# Designing an antibody Fv against a bacterial DNA repair methyltransferase

The target is a bacterial methylated-DNA--[protein]-cysteine S-methyltransferase.

Target sequence: MLGCITFIKNVKKNSFAERVRDAVRQIPRGETRSYREVARAIGHPGAARAVGTVMKNNHDLSVPCHRVIRANGEIGGFNRGGSEAKKKLLKLESAI

Starting Fv, with its heavy chain (HC) and light chain (LC) each numbered sequentially: VH: QVQLQESGAELVRPGASVKLSCKASGYTDDDYDDNWVKQRPGQGLEWIGNIYNLYGTINYNQKFKDKATLTVDKSSNTAYIQLSSPTSEDSAVYYCTRRYNGFDYWGQGTTLTVSA VL: DIQLTQSPALMSASPGEKVTMTCSASSSVDRMYWYQQKPRSSPKPWIYLTSKLASGVPARFSGSGSGTSYSLTISSMEAEDAATYYCQQRDLTPYTFGGGTKLELK

The predicted pose of the binder on its target:
Amino acid sequence: MLGCITFIKNVKKNSFAERVRDAVRQIPRGETRSYREVARAIGHPGAARAVGTVMKNNHDLSVPCHRVIRANGEIGGFNRGGSEAKKKLLKLESAI
Amino acid sequence: QVQLQESGAELVRPGASVKLSCKASGYTDDDYDDNWVKQRPGQGLEWIGNIYNLYGTINYNQKFKDKATLTVDKSSNTAYIQLSSPTSEDSAVYYCTRRYNGFDYWGQGTTLTVSA
Amino acid sequence: DIQLTQSPALMSASPGEKVTMTCSASSSVDRMYWYQQKPRSSPKPWIYLTSKLASGVPARFSGSGSGTSYSLTISSMEAEDAATYYCQQRDLTPYTFGGGTKLELK
Repeated sequence: MLGCITFIKNVKKNSFAERVRDAVRQIPRGETRSYREVARAIGHPGAARAVGTVMKNNHDLSVPCHRVIRANGEIGGFNRGGSEAKKKLLKLESAI
Repeated sequence: QVQLQESGAELVRPGASVKLSCKASGYTDDDYDDNWVKQRPGQGLEWIGNIYNLYGTINYNQKFKDKATLTVDKSSNTAYIQLSSPTSEDSAVYYCTRRYNGFDYWGQGTTLTVSA
Repeated sequence: DIQLTQSPALMSASPGEKVTMTCSASSSVDRMYWYQQKPRSSPKPWIYLTSKLASGVPARFSGSGSGTSYSLTISSMEAEDAATYYCQQRDLTPYTFGGGTKLELK
């Protein structure tokens, strides 16, 4: 029974937020994904708003959260300088 | 500008494992993915899988999970596909592609023929 | 898996005719990608992000659509446009292709 307690303590890496971050890390430079596409990719097709919350609260620099935009192509918000900074980054990457 | 040079045509016997290569040239950082696409004669295109190079994340089409192994050698900027236990169904052109900085680069394709 | 069905499988058009071909997805996708392929050549990126033309693609081409229904249109057919056109979705792995529309010069 001791092994079960140890395994429970190590499960936190599979959180919804970490799955979102992992999916976003797979967006290469010059590409974008919609919030809905990310939600779908992690098996939660109705969770686009929750994906947005994960991106808003993200402080891990390995996650290119600026590459996640709205399905209609609108840029959306960005916690590192707002939508104008996000748009500038996307243009530098030739993603828009 | 990225250029993808694939290895030359291969003729193999059934069961003889084969490894095809795709060497990239031109300037890139590591923020790209490499994809492999299969096309049988007279047929359409099938996506086999990709490797996102920066973190080494691999996604396979489940149809190919027991057939294909995707790897990269970052030092030589070369992507590989290894096909296990080839059969006549594996005879096709194999394309490598790279998505980087808004562009979708394609190699010239490698023809693999698996003899009877 | 998301299945893409292209229609028609085969079509012909005379020079100057408007050409429209379609790509239907088995479930909603946000974007569609298109490739042109001529015999003995690799596929060429043609339209990306549903409606943006790849470098070097003539302005007579356009792409449109949303959800499960996407199309590629040629406003005025030219002989060089005879090719097979494939659609691809990139919403969900495997990033499937449609079966192709072969466009022939009439």

Nothing here is measured: every structure and every effect on binding is a computational prediction.

## The light-chain loops

The predicted effect of LC Y33F on affinity is detrimental. Neither tyrosine nor phenylalanine at this CDR-L1 position keeps a steady contact with the target, and the changes appear on the other chain. HC D31 loses its backbone-to-backbone hydrogen bond with target R29, HC Y52 leaves target R25, and HC Y100 leaves target R29, while HC R99 settles against target E31. The hydroxyl may help to position the heavy-chain loops indirectly. The starting design remains the parent, the best design so far and the one on which each new mutant is built.

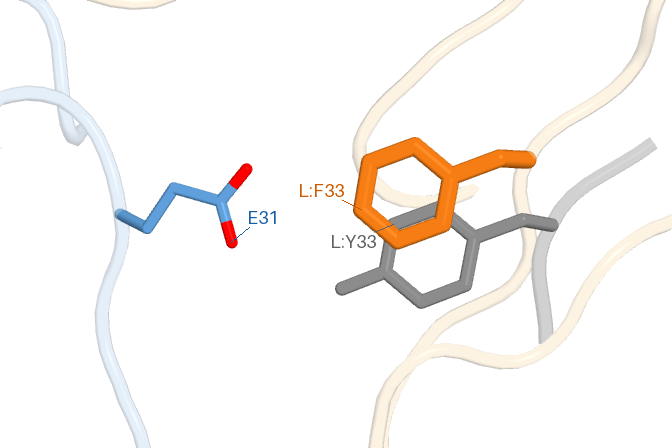
LC Y33F is shown with target E31, with the old side chain in gray, the new one in orange and the target in blue. These views use one predicted model apiece and draw its polar contacts as dashes; only those that persist from model to model count as bonds in the text.

Under the LC S27R substitution, interaction with the target is expected to be essentially unaffected. The serine, in CDR-L1, hydrogen-bonds to target R40, whereas the arginine finds no lasting partner. LC D30 and LC D91 gain salt bridges to target R40, but other contacts lapse, including the hydrogen bond from LC S28 to target R36. Gains and losses plausibly cancel, and the parent keeps its serine.

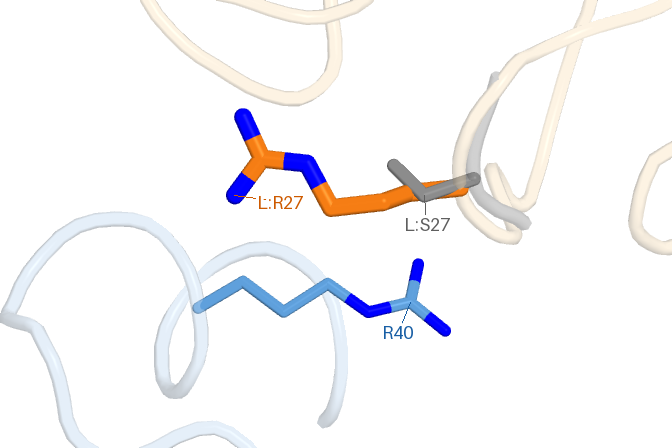
LC S27R is shown with target R40.

With LC D91E, predicted binding improves. The aspartate in CDR-L3 lies against target E37, a like charge. Glutamate keeps that awkward neighbour, but it also rests against target R40, forms a salt bridge with it, and makes a backbone hydrogen bond to target R33. LC D30 pairs with target R40 as well, while LC S27 and LC S28 give up hydrogen bonds to target R40 and R36, respectively. The extra methylene probably lets the carboxylate reach a positive partner on this helix. This mutant becomes the parent.

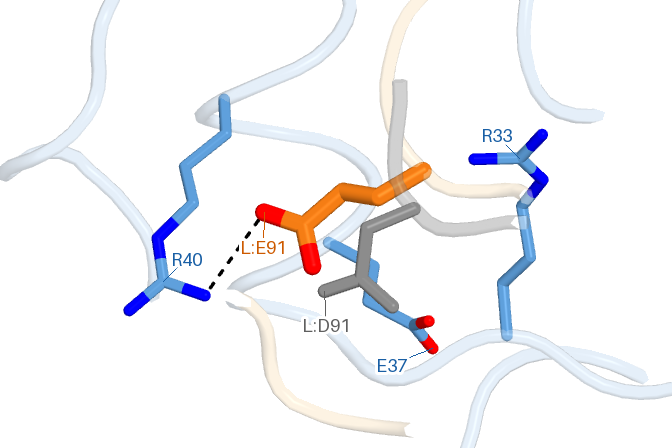
LC D91E is shown with target R33, E37 and R40.

## CDR-H1 and the target loop around P28

Carrying HC D33Y, the binder is predicted to interact with the target more strongly than the parent does. The aspartate only grazes target P28. Tyrosine lies against that proline and hydrogen-bonds to the backbone of target Q26. Aromatic rings are good partners for proline, so the new side chain seems to suit both the nonpolar and the polar parts of this site.

The neighbours adjust too. HC T57 gains a hydrogen bond to target Q26, and HC D31 moves its salt bridge from target R67 to R29 and meets P28, though it loses its backbone-to-backbone bond with R29. The substitution is carried forward.

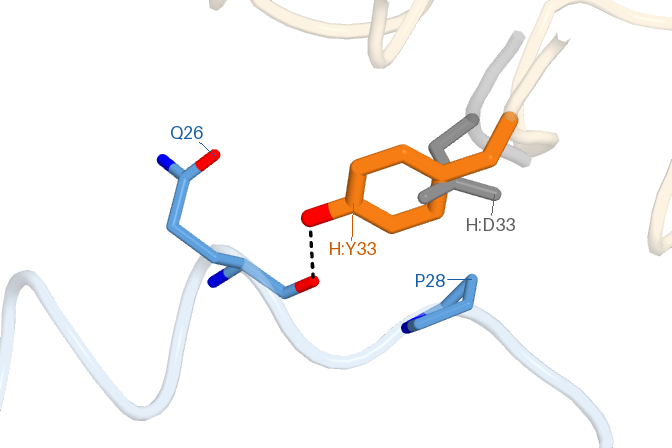
HC D33Y is shown with target Q26 and P28.

For HC Y32H, computed binding stays about where it is. The tyrosine has no stable contact with the target, and histidine merely brushes target P28. Although both flanking residues engage the target, this side chain appears to contribute little directly. The parent is unchanged.

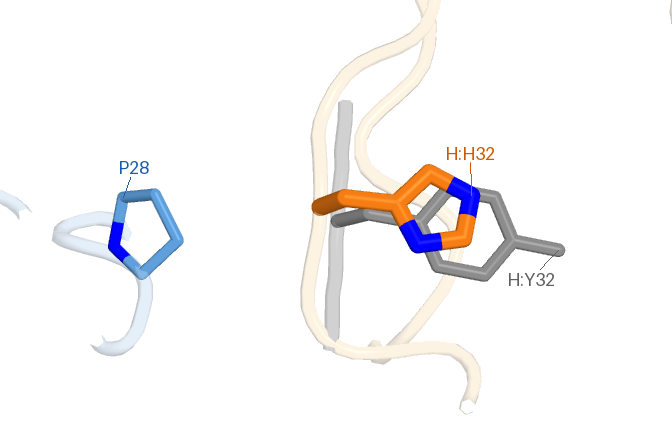
HC Y32H is shown with target P28.

The modelled interaction between the target and the HC D31T mutant suffers greatly. The aspartate fits against target P28 and R29, hydrogen-bonds to the R29 backbone and forms a salt bridge with its side chain. Threonine makes only glancing contact with either residue. A neutral, branched side chain apparently cannot stand in for this carboxylate, and new light-chain contacts with target R36 and R40 do not make up the difference. HC D31 stays.

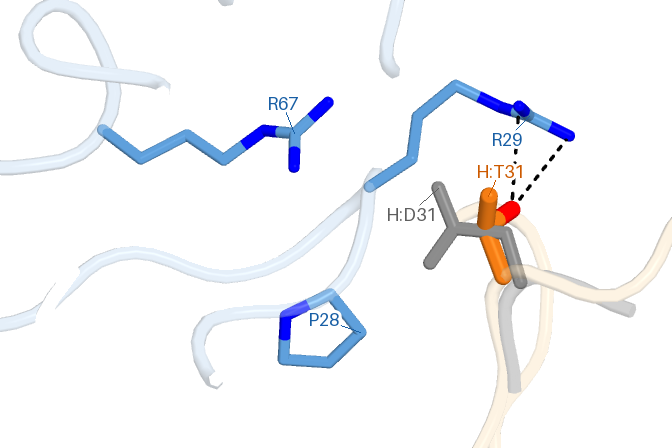
HC D31T is shown with target P28, R29 and R67.

## CDR-L1 and the target helix around R36

The effect of LC D30E on affinity is predicted to be beneficial. Both acids hydrogen-bond to target S34, lie against target R36 and E37, and form a salt bridge with R36. Glutamate also reaches target A71, but it gives up the bridge to target R40 and brings its charge near E37. Around it, LC E91 gains a salt bridge to target R36 and LC S27 recovers its hydrogen bond to target R40, while LC R31 loses its hydrogen bonding to target T32. The longer reach and the redistributed pairings probably outweigh these costs. This mutant is the new parent.

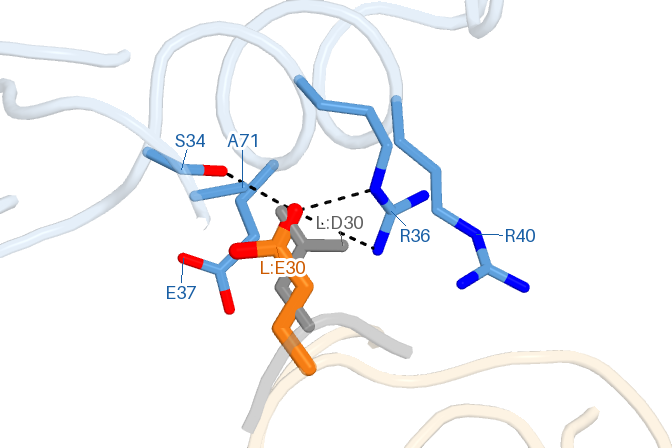
LC D30E is shown with target S34, R36, E37, R40 and A71.

Under LC E30Q, interaction with the target is expected to be disfavoured. Glutamine is nearly the same shape as glutamate and still sits against target R36, E37 and A71, but the salt bridge to R36 and the hydrogen bond to target S34 disappear. The comparison largely separates charge from shape: those polar bonds seem to be worth more than relief from repulsion by target E37. The glutamate is retained.

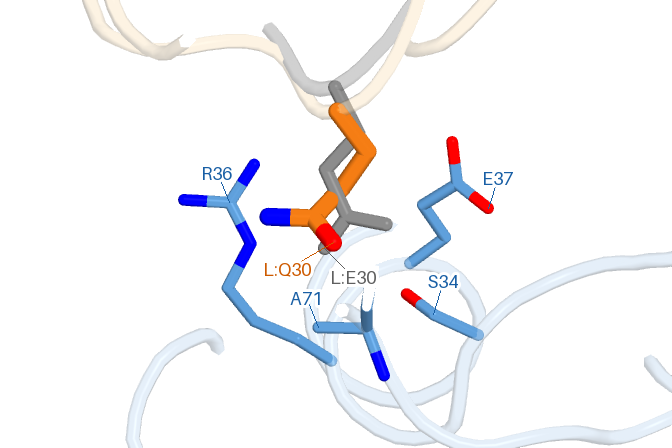
LC E30Q is shown with target S34, R36, E37 and A71.

## The heavy-chain loops along target R25 to E31

With HC D31L, predicted binding weakens sharply. Leucine still leans on target R29, but it has no polar group for that residue's backbone or charge, and it loses contact with target P28. HC Y52 also comes away from the proline. New hydrogen bonds from HC Y33 and HC N101 do not compensate. Together with the threonine mutant, this suggests that neither a hydroxyl nor nonpolar bulk replaces the aspartate, which the parent keeps.

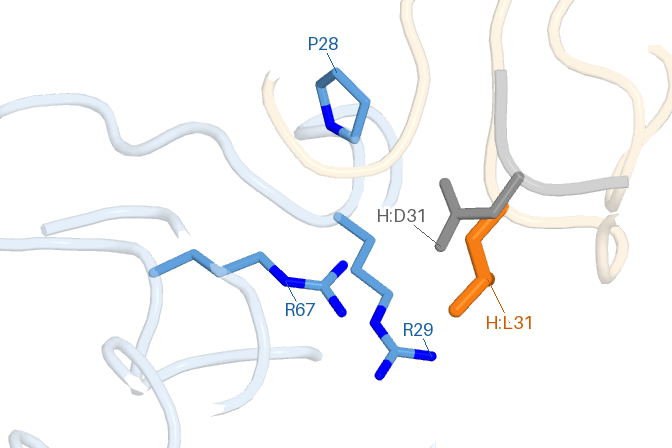
HC D31L is shown with target P28, R29 and R67.

Carrying HC Y55Q, the binder forms a modelled interaction that roughly matches the parent's. The tyrosine in CDR-H2 rests against target R25. Glutamine preserves that contact and adds one with target Q26, so an aromatic ring seems unnecessary if the side chain can still lie along the arginine. With no clear gain, the substitution is not adopted.

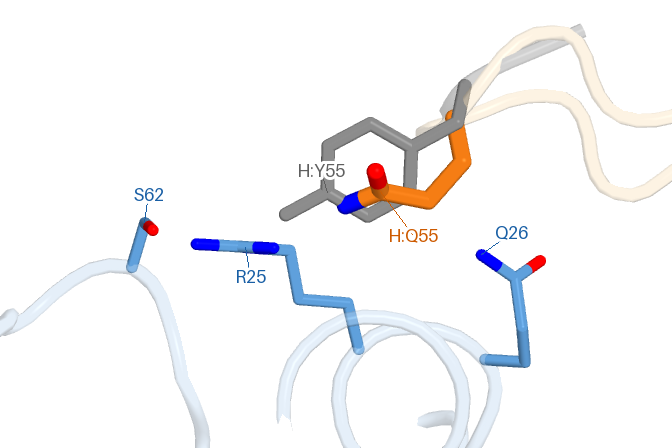
HC Y55Q is shown with target R25, Q26 and S62.

For HC D29N, predicted binding stays more or less put. This CDR-H1 aspartate forms a salt bridge with target R29, which the asparagine scarcely reaches, and HC D31 loses its own bridge to that arginine as well. Exposed salt bridges often contribute little because water competes for both partners. The result hints that HC D31 matters more for its close fit and its hydrogen bond to the target backbone than for charge pairing. The parent stands.

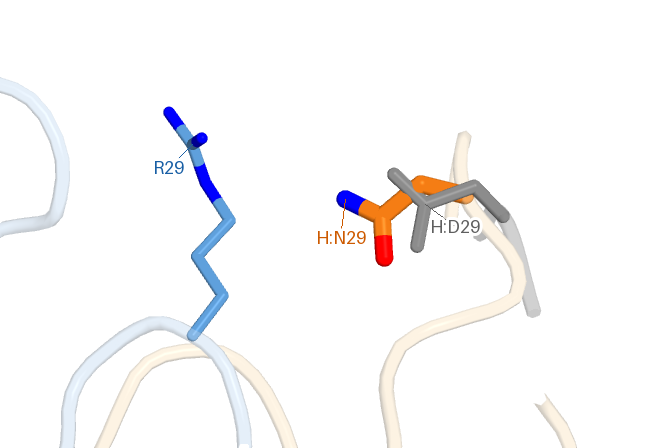
HC D29N is shown with target R29.

The interaction between the target and the HC Y52L mutant is predicted to suffer badly. The CDR-H2 tyrosine spans target Q26 and P28, whereas leucine reaches only Q26. HC D31 also loses its contact with target P28 and its hydrogen bond and salt bridge to target R29. The ring probably both covers the proline and helps hold the target loop against CDR-H1, and scattered new contacts elsewhere do not offset its loss. The tyrosine is kept.

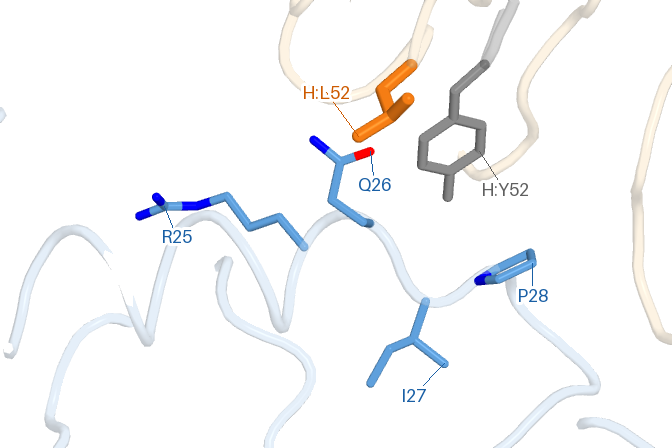
HC Y52L is shown with target R25, Q26, I27 and P28.

The expected effect of HC R99I on affinity is strongly detrimental. The arginine in CDR-H3 forms a salt bridge with target E31. Isoleucine still touches that glutamate but offers hydrocarbon in place of a countercharge, which probably leaves the carboxylate poorly satisfied. Unlike the pairings with target R29, this one appears to matter a great deal, and the parent retains it.

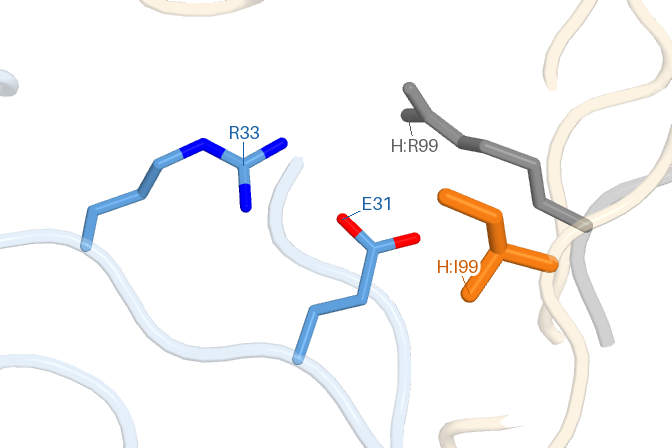
HC R99I is shown with target E31 and R33.

Under HC Y55D, interaction with the target is predicted to be heavily disfavoured. An acid near target R25 might look attractive, but no salt bridge forms. The aspartate loses the tyrosine's contact with that arginine and only skims target Q26. Since glutamine is tolerated here, aspartate may be too short to maintain the contact, or its unpaired charge may be costly. The mutant is set aside.

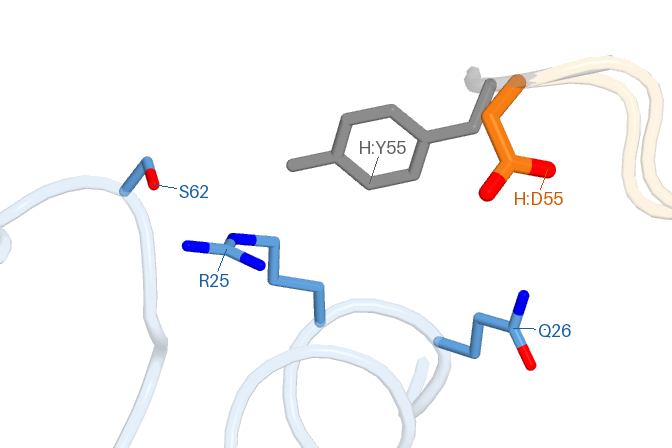
HC Y55D is shown with target R25, Q26 and S62.

For HC G102S, computed binding goes down. The CDR-H3 glycine makes only faint contact with target R29 and G30. Serine adds a hydrogen bond to the backbone of target S94, while HC D31 loses its salt bridge to target R29. That loss is tolerated in HC D29N, so the contacts do not readily explain this result. The loop may need glycine's small size or backbone freedom, and the glycine stays.

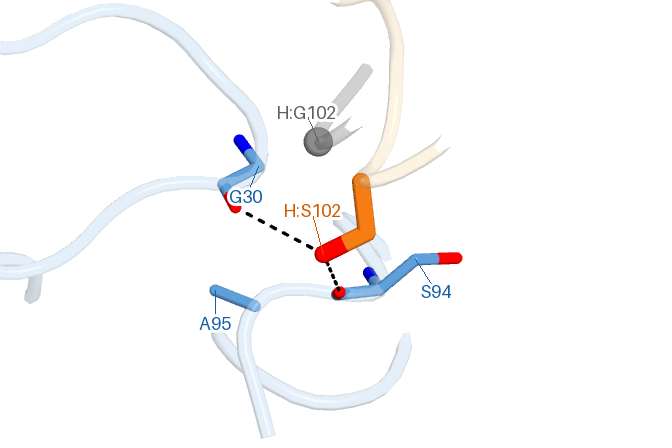
HC G102S is shown with target G30, S94 and A95.

The predicted interaction between the target and the HC Y33F mutant suffers severely. Phenylalanine still covers target P28 and also lies against target Q26, but without the hydroxyl the hydrogen bond to the Q26 backbone is gone. HC T57 loses its hydrogen bond to that glutamine too, although HC N59 gains one. The value of tyrosine here therefore seems to depend on its hydroxyl, and the parent keeps it.

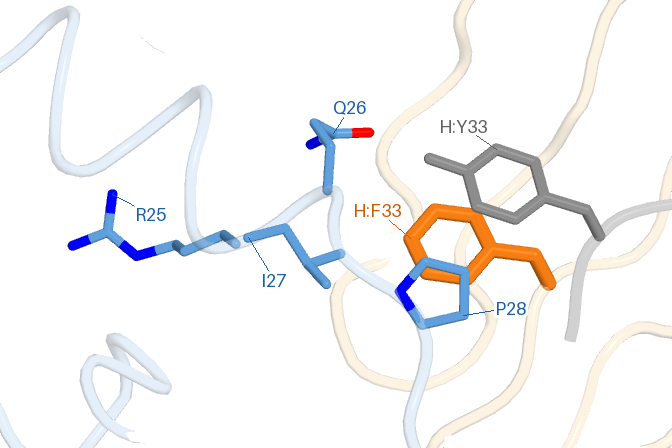
HC Y33F is shown with target R25, Q26, I27 and P28.

## CDR-L1 and CDR-H2

With LC R31Y, modelled binding weakens. In the parent, this CDR-L1 arginine forms a salt bridge with target E37. Tyrosine loses it and makes only marginal contact with target A71 and G73, and a new hydrogen bond from LC Y95 to target R33 is not enough to compensate. The arginine plausibly supplies a useful positive charge where LC E30, LC E91 and target E37 crowd together. It remains in place.

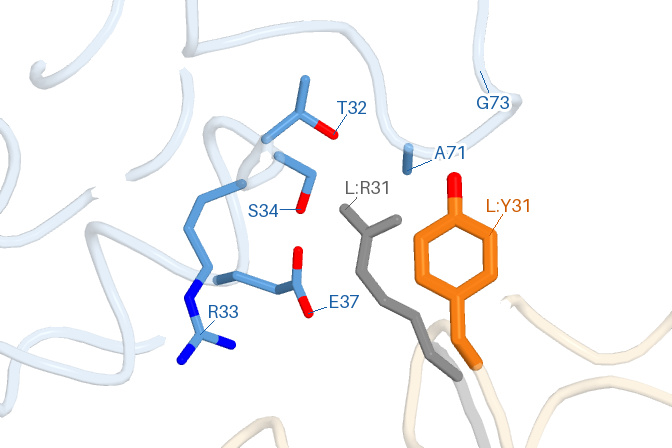
LC R31Y is shown with target T32, R33, S34, E37, A71 and G73.

Carrying HC Y52R, the binder is expected to interact far more weakly than the parent. The tyrosine lies across target Q26 and P28, but the mutant cannot be placed reliably on the target, so there are no new contacts to interpret. Losing the ring may hurt, as it appears to with leucine, and a positive charge may be unwelcome near target R25 and R29. The substitution is not kept.

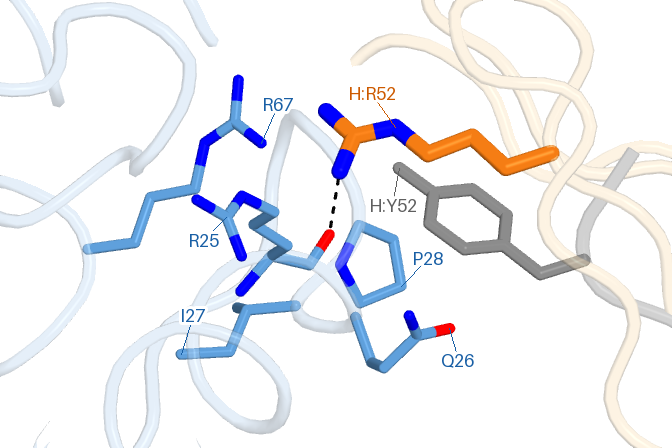
HC Y52R is shown with target R25, Q26, I27, P28 and R67.

## The whole interface

The best design combines HC D33Y with LC D30E/D91E. It is predicted to bind far better than the starting Fv, and its interface is modelled with confidence.

Final sequence: VH: QVQLQESGAELVRPGASVKLSCKASGYTDDDYYDNWVKQRPGQGLEWIGNIYNLYGTINYNQKFKDKATLTVDKSSNTAYIQLSSPTSEDSAVYYCTRRYNGFDYWGQGTTLTVSA VL: DIQLTQSPALMSASPGEKVTMTCSASSSVERMYWYQQKPRSSPKPWIYLTSKLASGVPARFSGSGSGTSYSLTISSMEAEDAATYYCQQRELTPYTFGGGTKLELK

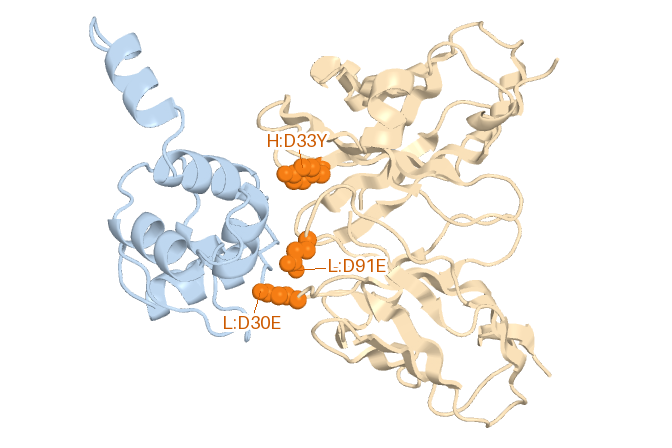
The final complex is shown with the target in pale blue, the binder in pale orange and the side chains that differ from the start as orange spheres.

On the heavy chain, the predictions favour tyrosines at HC 33 and HC 52 against target Q26 and P28, with the HC 33 hydroxyl available to the target backbone. They also favour aspartate at HC 31 for the backbone of target R29, and arginine at HC 99 opposite target E31. HC 55 accepts tyrosine or glutamine, both neutral and long enough to lie along target R25.

On the light chain, they favour glutamate over aspartate at LC 30 and LC 91, facing target R36 and R40, with arginine at LC 31 to pair with target E37. LC 27, HC 29 and HC 32 each tolerate the one substitution tried.

The predictions argue against removing the charge at HC 31, HC 99, LC 30 or LC 31, replacing the ring at HC 52, placing aspartate at HC 55, or dropping the hydroxyl at HC 33. They also favour keeping HC G102 and LC Y33, even though these residues make little or no direct contact with the target.